The target is gamma-aminobutyric acid receptor-associated protein-like 2, from Percomorphaceae.

Target sequence: MKWMFKEDHSLEHRCVESAKIRNKYPDRVPVIVEKVSGSQIVDIDKRKYLVPSDITVAQFMWIIRKRIQLPSEKAIFLFVDKTVPQSSLTMGQLYDKEKDEDGFLYVAYSGENTFG

Starting minibinder sequence: QDFIKMSDEEILRRIRRGDRRFIRAFRRFARANGLELPSMIKFLEAQVRAARAGEADSAYVFQRQ

The predicted pose of the binder on its target:
Amino acid sequence: MKWMFKEDHSLEHRCVESAKIRNKYPDRVPVIVEKVSGSQIVDIDKRKYLVPSDITVAQFMWIIRKRIQLPSEKAIFLFVDKTVPQSSLTMGQLYDKEKDEDGFLYVAYSGENTFG
Amino acid sequence: QDFIKMSDEEILRRIRRGDRRFIRAFRRFARANGLELPSMIKFLEAQVRAARAGEADSAYVFQRQ
Repeated sequence: MKWMFKEDHSLEHRCVESAKIRNKYPDRVPVIVEKVSGSQIVDIDKRKYLVPSDITVAQFMWIIRKRIQLPSEKAIFLFVDKTVPQSSLTMGQLYDKEKDEDGFLYVAYSGENTFG
Repeated sequence: QDFIKMSDEEILRRIRRGDRRFIRAFRRFARANGLELPSMIKFLEAQVRAARAGEADSAYVFQRQ
């Protein structure tokens, strides 16, 4: 998947930014959220999130639903590295396991239960 | 009943009033999304407290793109 955040910011800048965030907010994790290309779901207006490490993936999905105003009857799926994360993991556990080399966790969302 | 269009505070208000049809529907919706009602209530309460205190920090957008 092509991440617009990586297109807009050099690796050096992303590393510096994530390190600043982690140092200033040690109980939070920096997360990038972008729509899977080609998905029919509504685009998100903000892509950079500072997420408490103790909320679950399921709770973070609620935040995303509210952010994009996705009706309750519509499905949303989150993907990390093309895989659906367990909804009971905390965002801190997910971050430690799946963070990118630049120090951000990249989360894709889609209206379909398949990546791409 | 679209729970996404309701504020977190309104959802909590309906639950606290003991609205049994609402609670049953919300519990069903939460479970479909991997959430148990007790943990979701605690989460929503934290979100409402942060909003009332003017705090922007629970699960926050901290910069534009």

All structures and binding outcomes here are computational predictions, and none has been measured.

What follows from replacing F with L at binder position 29, where the ring in helix 2 rests against the target's W62 and S72? Predicted binding is greatly reduced, so the starting design remains the reference, the best design so far on which each variant is built. The variant cannot be placed reliably on the target, which suggests that leucine is too small to stand in for the ring.

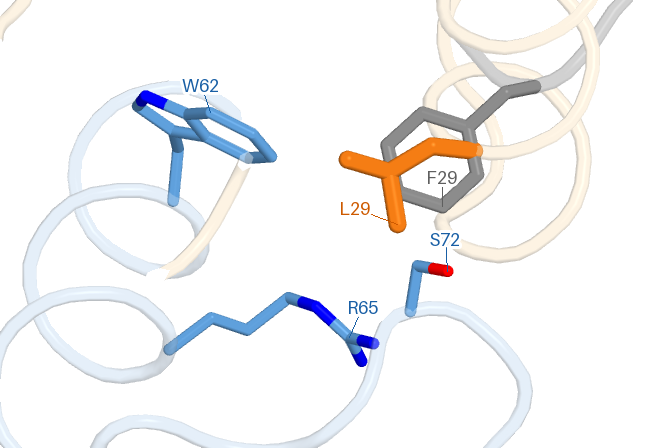
F to L at position 29, with the old side chain gray, the new one orange, and target residues W62, R65 and S72 blue. The close-ups each come from a single predicted structure, whose polar contacts are dashed; the discussion ignores those that don't recur across predictions.

The binder's loop residue A56 has no consistent contact with the target, so what does A to K at position 56 do? Predicted binding is essentially unchanged, and the reference stays. Lysine finds no steady partner either, which probably explains the indifference.

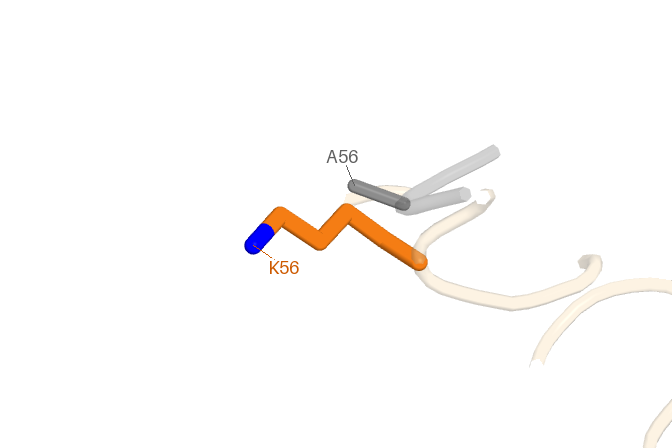
A to K at position 56, with no target residue near enough to draw.

How does A to R at position 46 fare, given that this alanine in helix 3 also lacks a steady contact? The variant outperforms the reference in silico and takes its place. Arginine lies against the target's P52 and forms a salt bridge with its D54. Length and positive charge together seem to outweigh a lost contact between binder A59 and target I63.

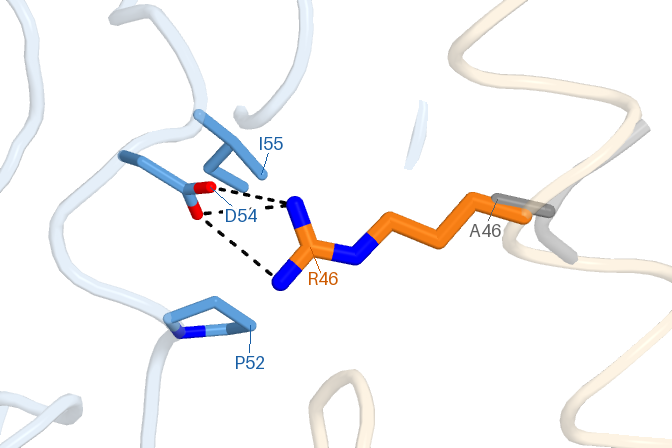
A to R at position 46, beside target P52, D54 and I55.

In helix 3, binder F43 sits among the target's I55, Q59, W62 and I63. What comes of F to D at position 43? The predicted loss is large, and phenylalanine stays. Aspartate only grazes W62 and I63, and the binder's I11 and F26 lose W62. A small charged group probably suits this greasy patch poorly, despite a new salt bridge from binder K42 to target D54.

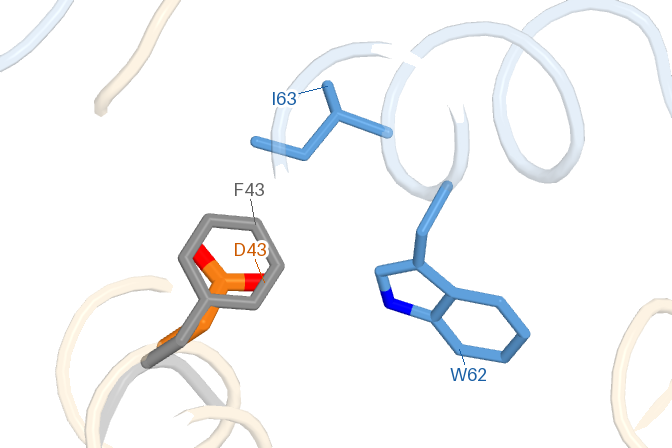
F to D at position 43, near target W62 and I63, with the old binder overlaid on the new pose.

Does Q to R at position 65 matter, when this terminal glutamine has no stable target partner in the reference? The replacement is predicted to be tolerated, but brings no clear gain and is not kept. Arginine is equally unengaged, so its charge likely adds little.

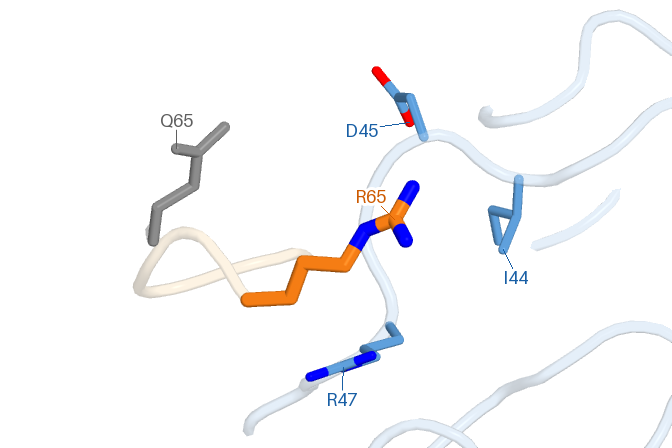
Q to R at position 65, near target I44, D45 and R47, with the old binder overlaid on the new pose.

What about F to I at position 29, where phenylalanine meets the target's W62 and S72? Predicted affinity falls, and the reference stands. Isoleucine touches W62 but not S72, while the binder's I11, F43 and L44 all lose W62. The ring may therefore help organize the surrounding packing.

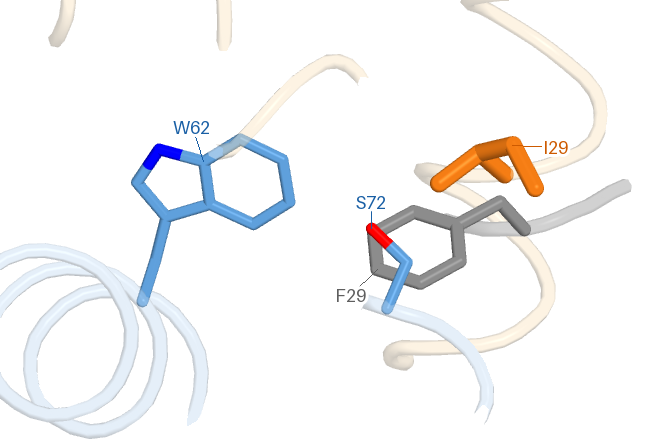
F to I at position 29, with target W62 and S72.

Binder Y60, in a loop, leans on the target's P52 and I63. What is the effect of Y to F at position 60? Predicted binding hardly moves, so tyrosine is retained. Phenylalanine instead contacts target L50 and shares a backbone hydrogen bond with it. Binder A59 regains target I63 while binder F62 loses target Y49, and these exchanges may cancel out.

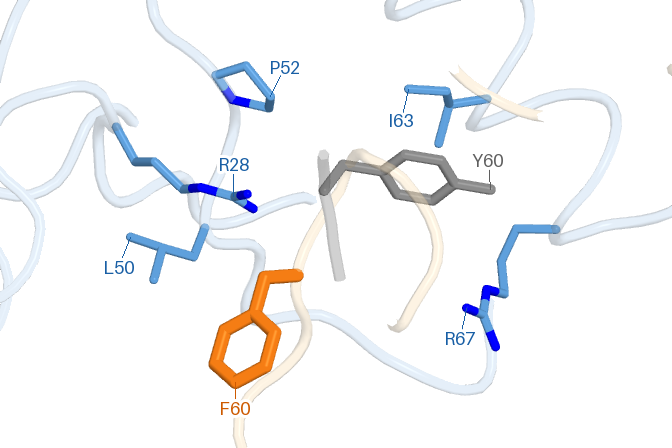
Y to F at position 60, among target R28, L50, P52, I63 and R67.

How does the design respond to M to E at position 40, a helix 3 site in contact with target W62? The replacement is predicted to be severely damaging and is dropped. No trustworthy bound arrangement emerges. A likely cause is the cost of burying a carboxylate where methionine offers a flexible, nonpolar surface.

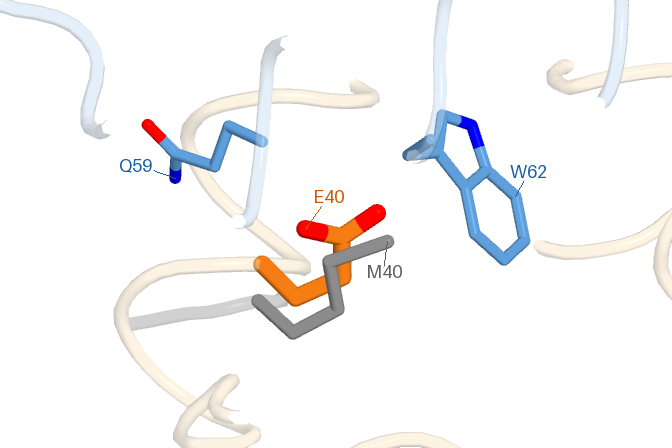
M to E at position 40, next to target Q59 and W62.

With binder R46 touching target P52 and pairing with target D54, what does R to H at position 46 bring? Predicted affinity falls steeply, and arginine stays. Histidine holds neither contact, presumably because it is shorter and mostly uncharged.

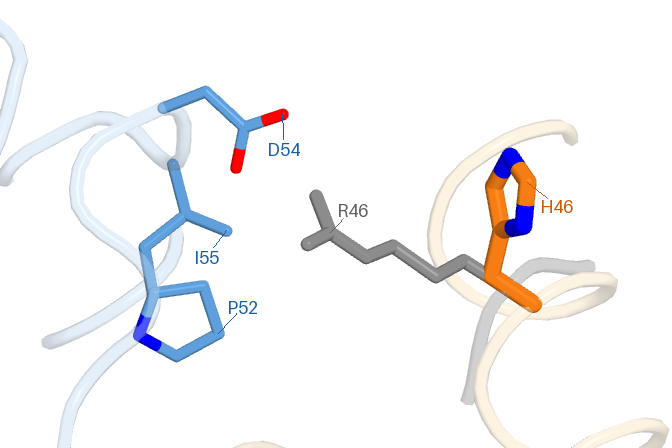
R to H at position 46, beside target P52, D54 and I55.

Binder Q47, in helix 3, only brushes target I63. What happens with Q to R at position 47? Predicted binding is improved, and this variant becomes the reference. Arginine makes glancing contact with the target's W62, I63 and K66, while binder D8 loses its salt bridge to K66. These contacts do not readily explain the gain.

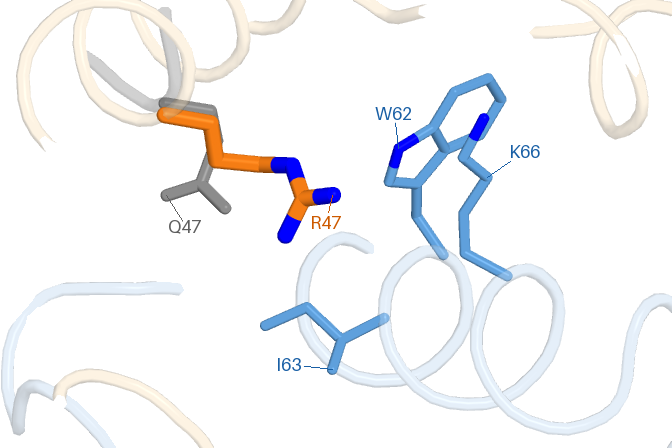
Q to R at position 47, with target W62, I63 and K66.

What does F to Y at position 43 do to a ring surrounded by the target's I55, Q59, W62 and I63? The variant underperforms badly in silico and is set aside. Tyrosine keeps I55 and Q59 but loses W62 and I63. Binder D8 trades its hydrogen bond to W62 for a salt bridge to target K66, whose positive charge now lies near that of binder R47. As with aspartate, a polar group seems unwelcome here.

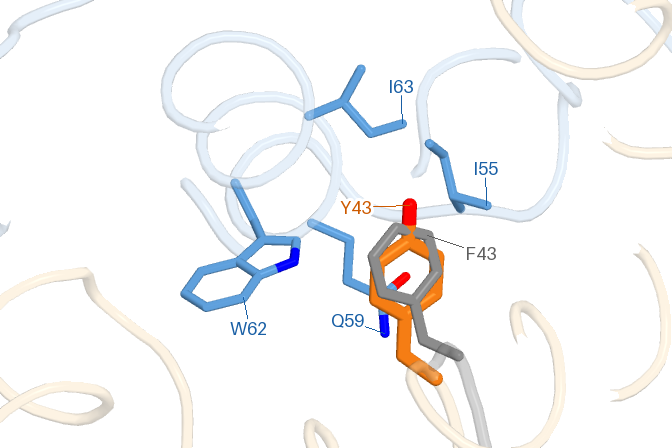
F to Y at position 43, among target I55, Q59, W62 and I63.

How does F to W at position 29 compare, at the site facing target W62 and S72? Predicted affinity rises sharply, making this the new reference. Tryptophan keeps both contacts, adds target R65 and donates a hydrogen bond to the S72 backbone. The binder's D2 and F3 gain target P71 and S72 respectively, and binder D8 pairs with target K66 again. Given the losses with leucine and isoleucine, the site appears to favor a broad aromatic ring.

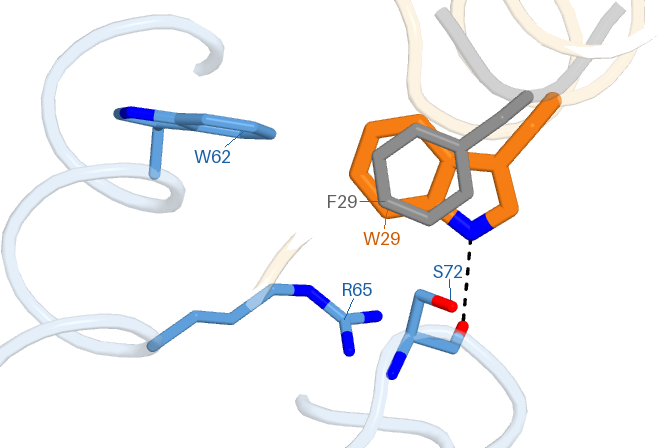
F to W at position 29, with target W62, R65 and S72.

In helix 1, binder D8 has a hydrogen bond to target W62 and a salt bridge to target K66. What results from D to N at position 8? Predicted binding is about the same, and aspartate stays. Asparagine preserves only the hydrogen bond, and binder R47 slips off W62, suggesting that the salt bridge contributes little.

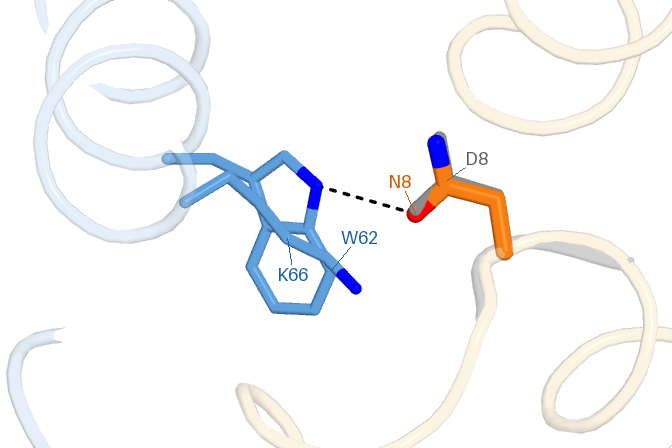
D to N at position 8, near target W62 and K66.

Does V to L at position 61 make a difference, where the loop valine lies against the target's K46 and Y49? The variant is roughly level in silico and is not adopted. Leucine merely skims target L50, and binder F3 loses target S72, so the exact packing here seems dispensable.

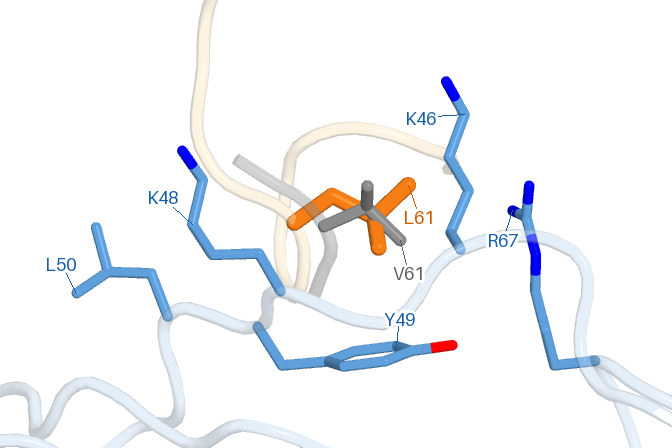
V to L at position 61, among target K46, K48, Y49, L50 and R67.

Binder L44 meets target W62 from helix 3, so what follows from L to A at position 44? There is a large predicted loss, and leucine is kept. Alanine makes no lasting contact, and the binder's D2, F3 and D8 lose links to target P71, S72 and W62 respectively. A new hydrogen bond from binder S39 to target Q59 apparently cannot make up for the missing nonpolar bulk.

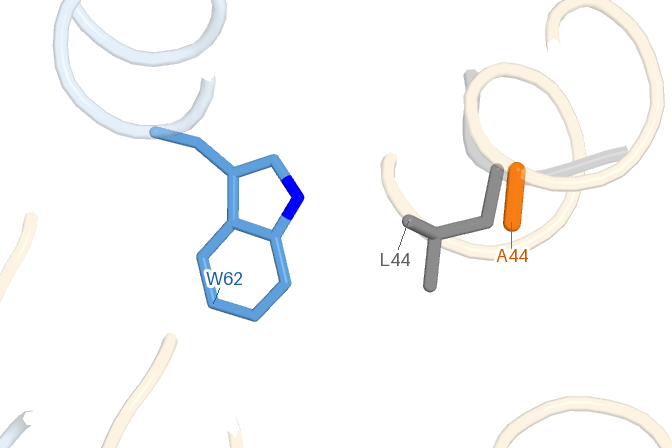
L to A at position 44, beside target W62.

What is the outcome of F to I at position 3, a loop site resting on target S72? Predicted binding is effectively unchanged, and the reference holds. Isoleucine touches both target W62 and S72. This is perhaps offset by the binder's D2, D8 and R47 losing target P71, K66 and W62 respectively.

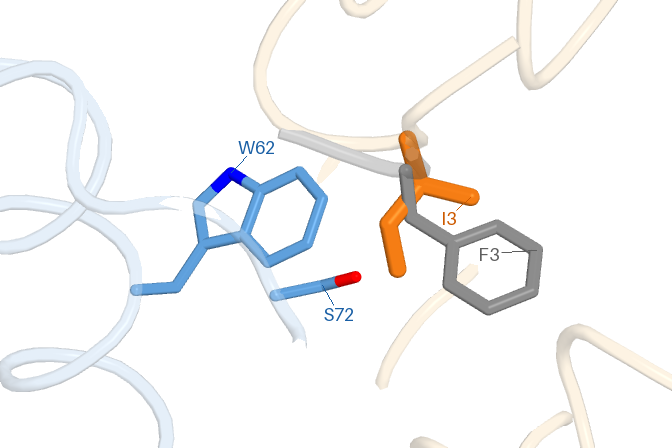
F to I at position 3, with target W62 and S72.

The best design overall combines A to R at position 46, Q to R at position 47 and F to W at position 29. It far outperforms the starting design in silico, and its interface is predicted with confidence.

Final sequence: QDFIKMSDEEILRRIRRGDRRFIRAFRRWARANGLELPSMIKFLERRVRAARAGEADSAYVFQRQ

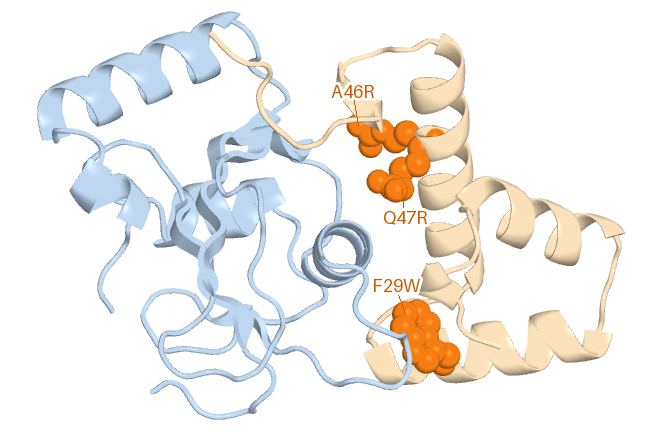
The whole final complex, with the target pale blue, the binder pale orange and the side chains that differ from the start as orange spheres.

The predictions favor a binder that surrounds target W62 with large nonpolar side chains. On the binder, that means tryptophan at position 29, methionine at 40, phenylalanine at 43 and leucine at 44, with I4, I11 and F26 completing the cluster, though these are untested. They also favor arginine at position 46, where it reaches target D54, and at 47, for less obvious reasons. The binder's Y60 and F62 add backbone hydrogen bonds to the target strand at L50 and K48.

Binder positions 3, 8, 56, 60, 61 and 65 each tolerate the one replacement tried. For predicted affinity, the things to avoid are a smaller aliphatic residue at 29, a negative charge at 40 or 43, an added hydroxyl at 43, and shortening the side chain at 44 or 46 until it no longer reaches the target.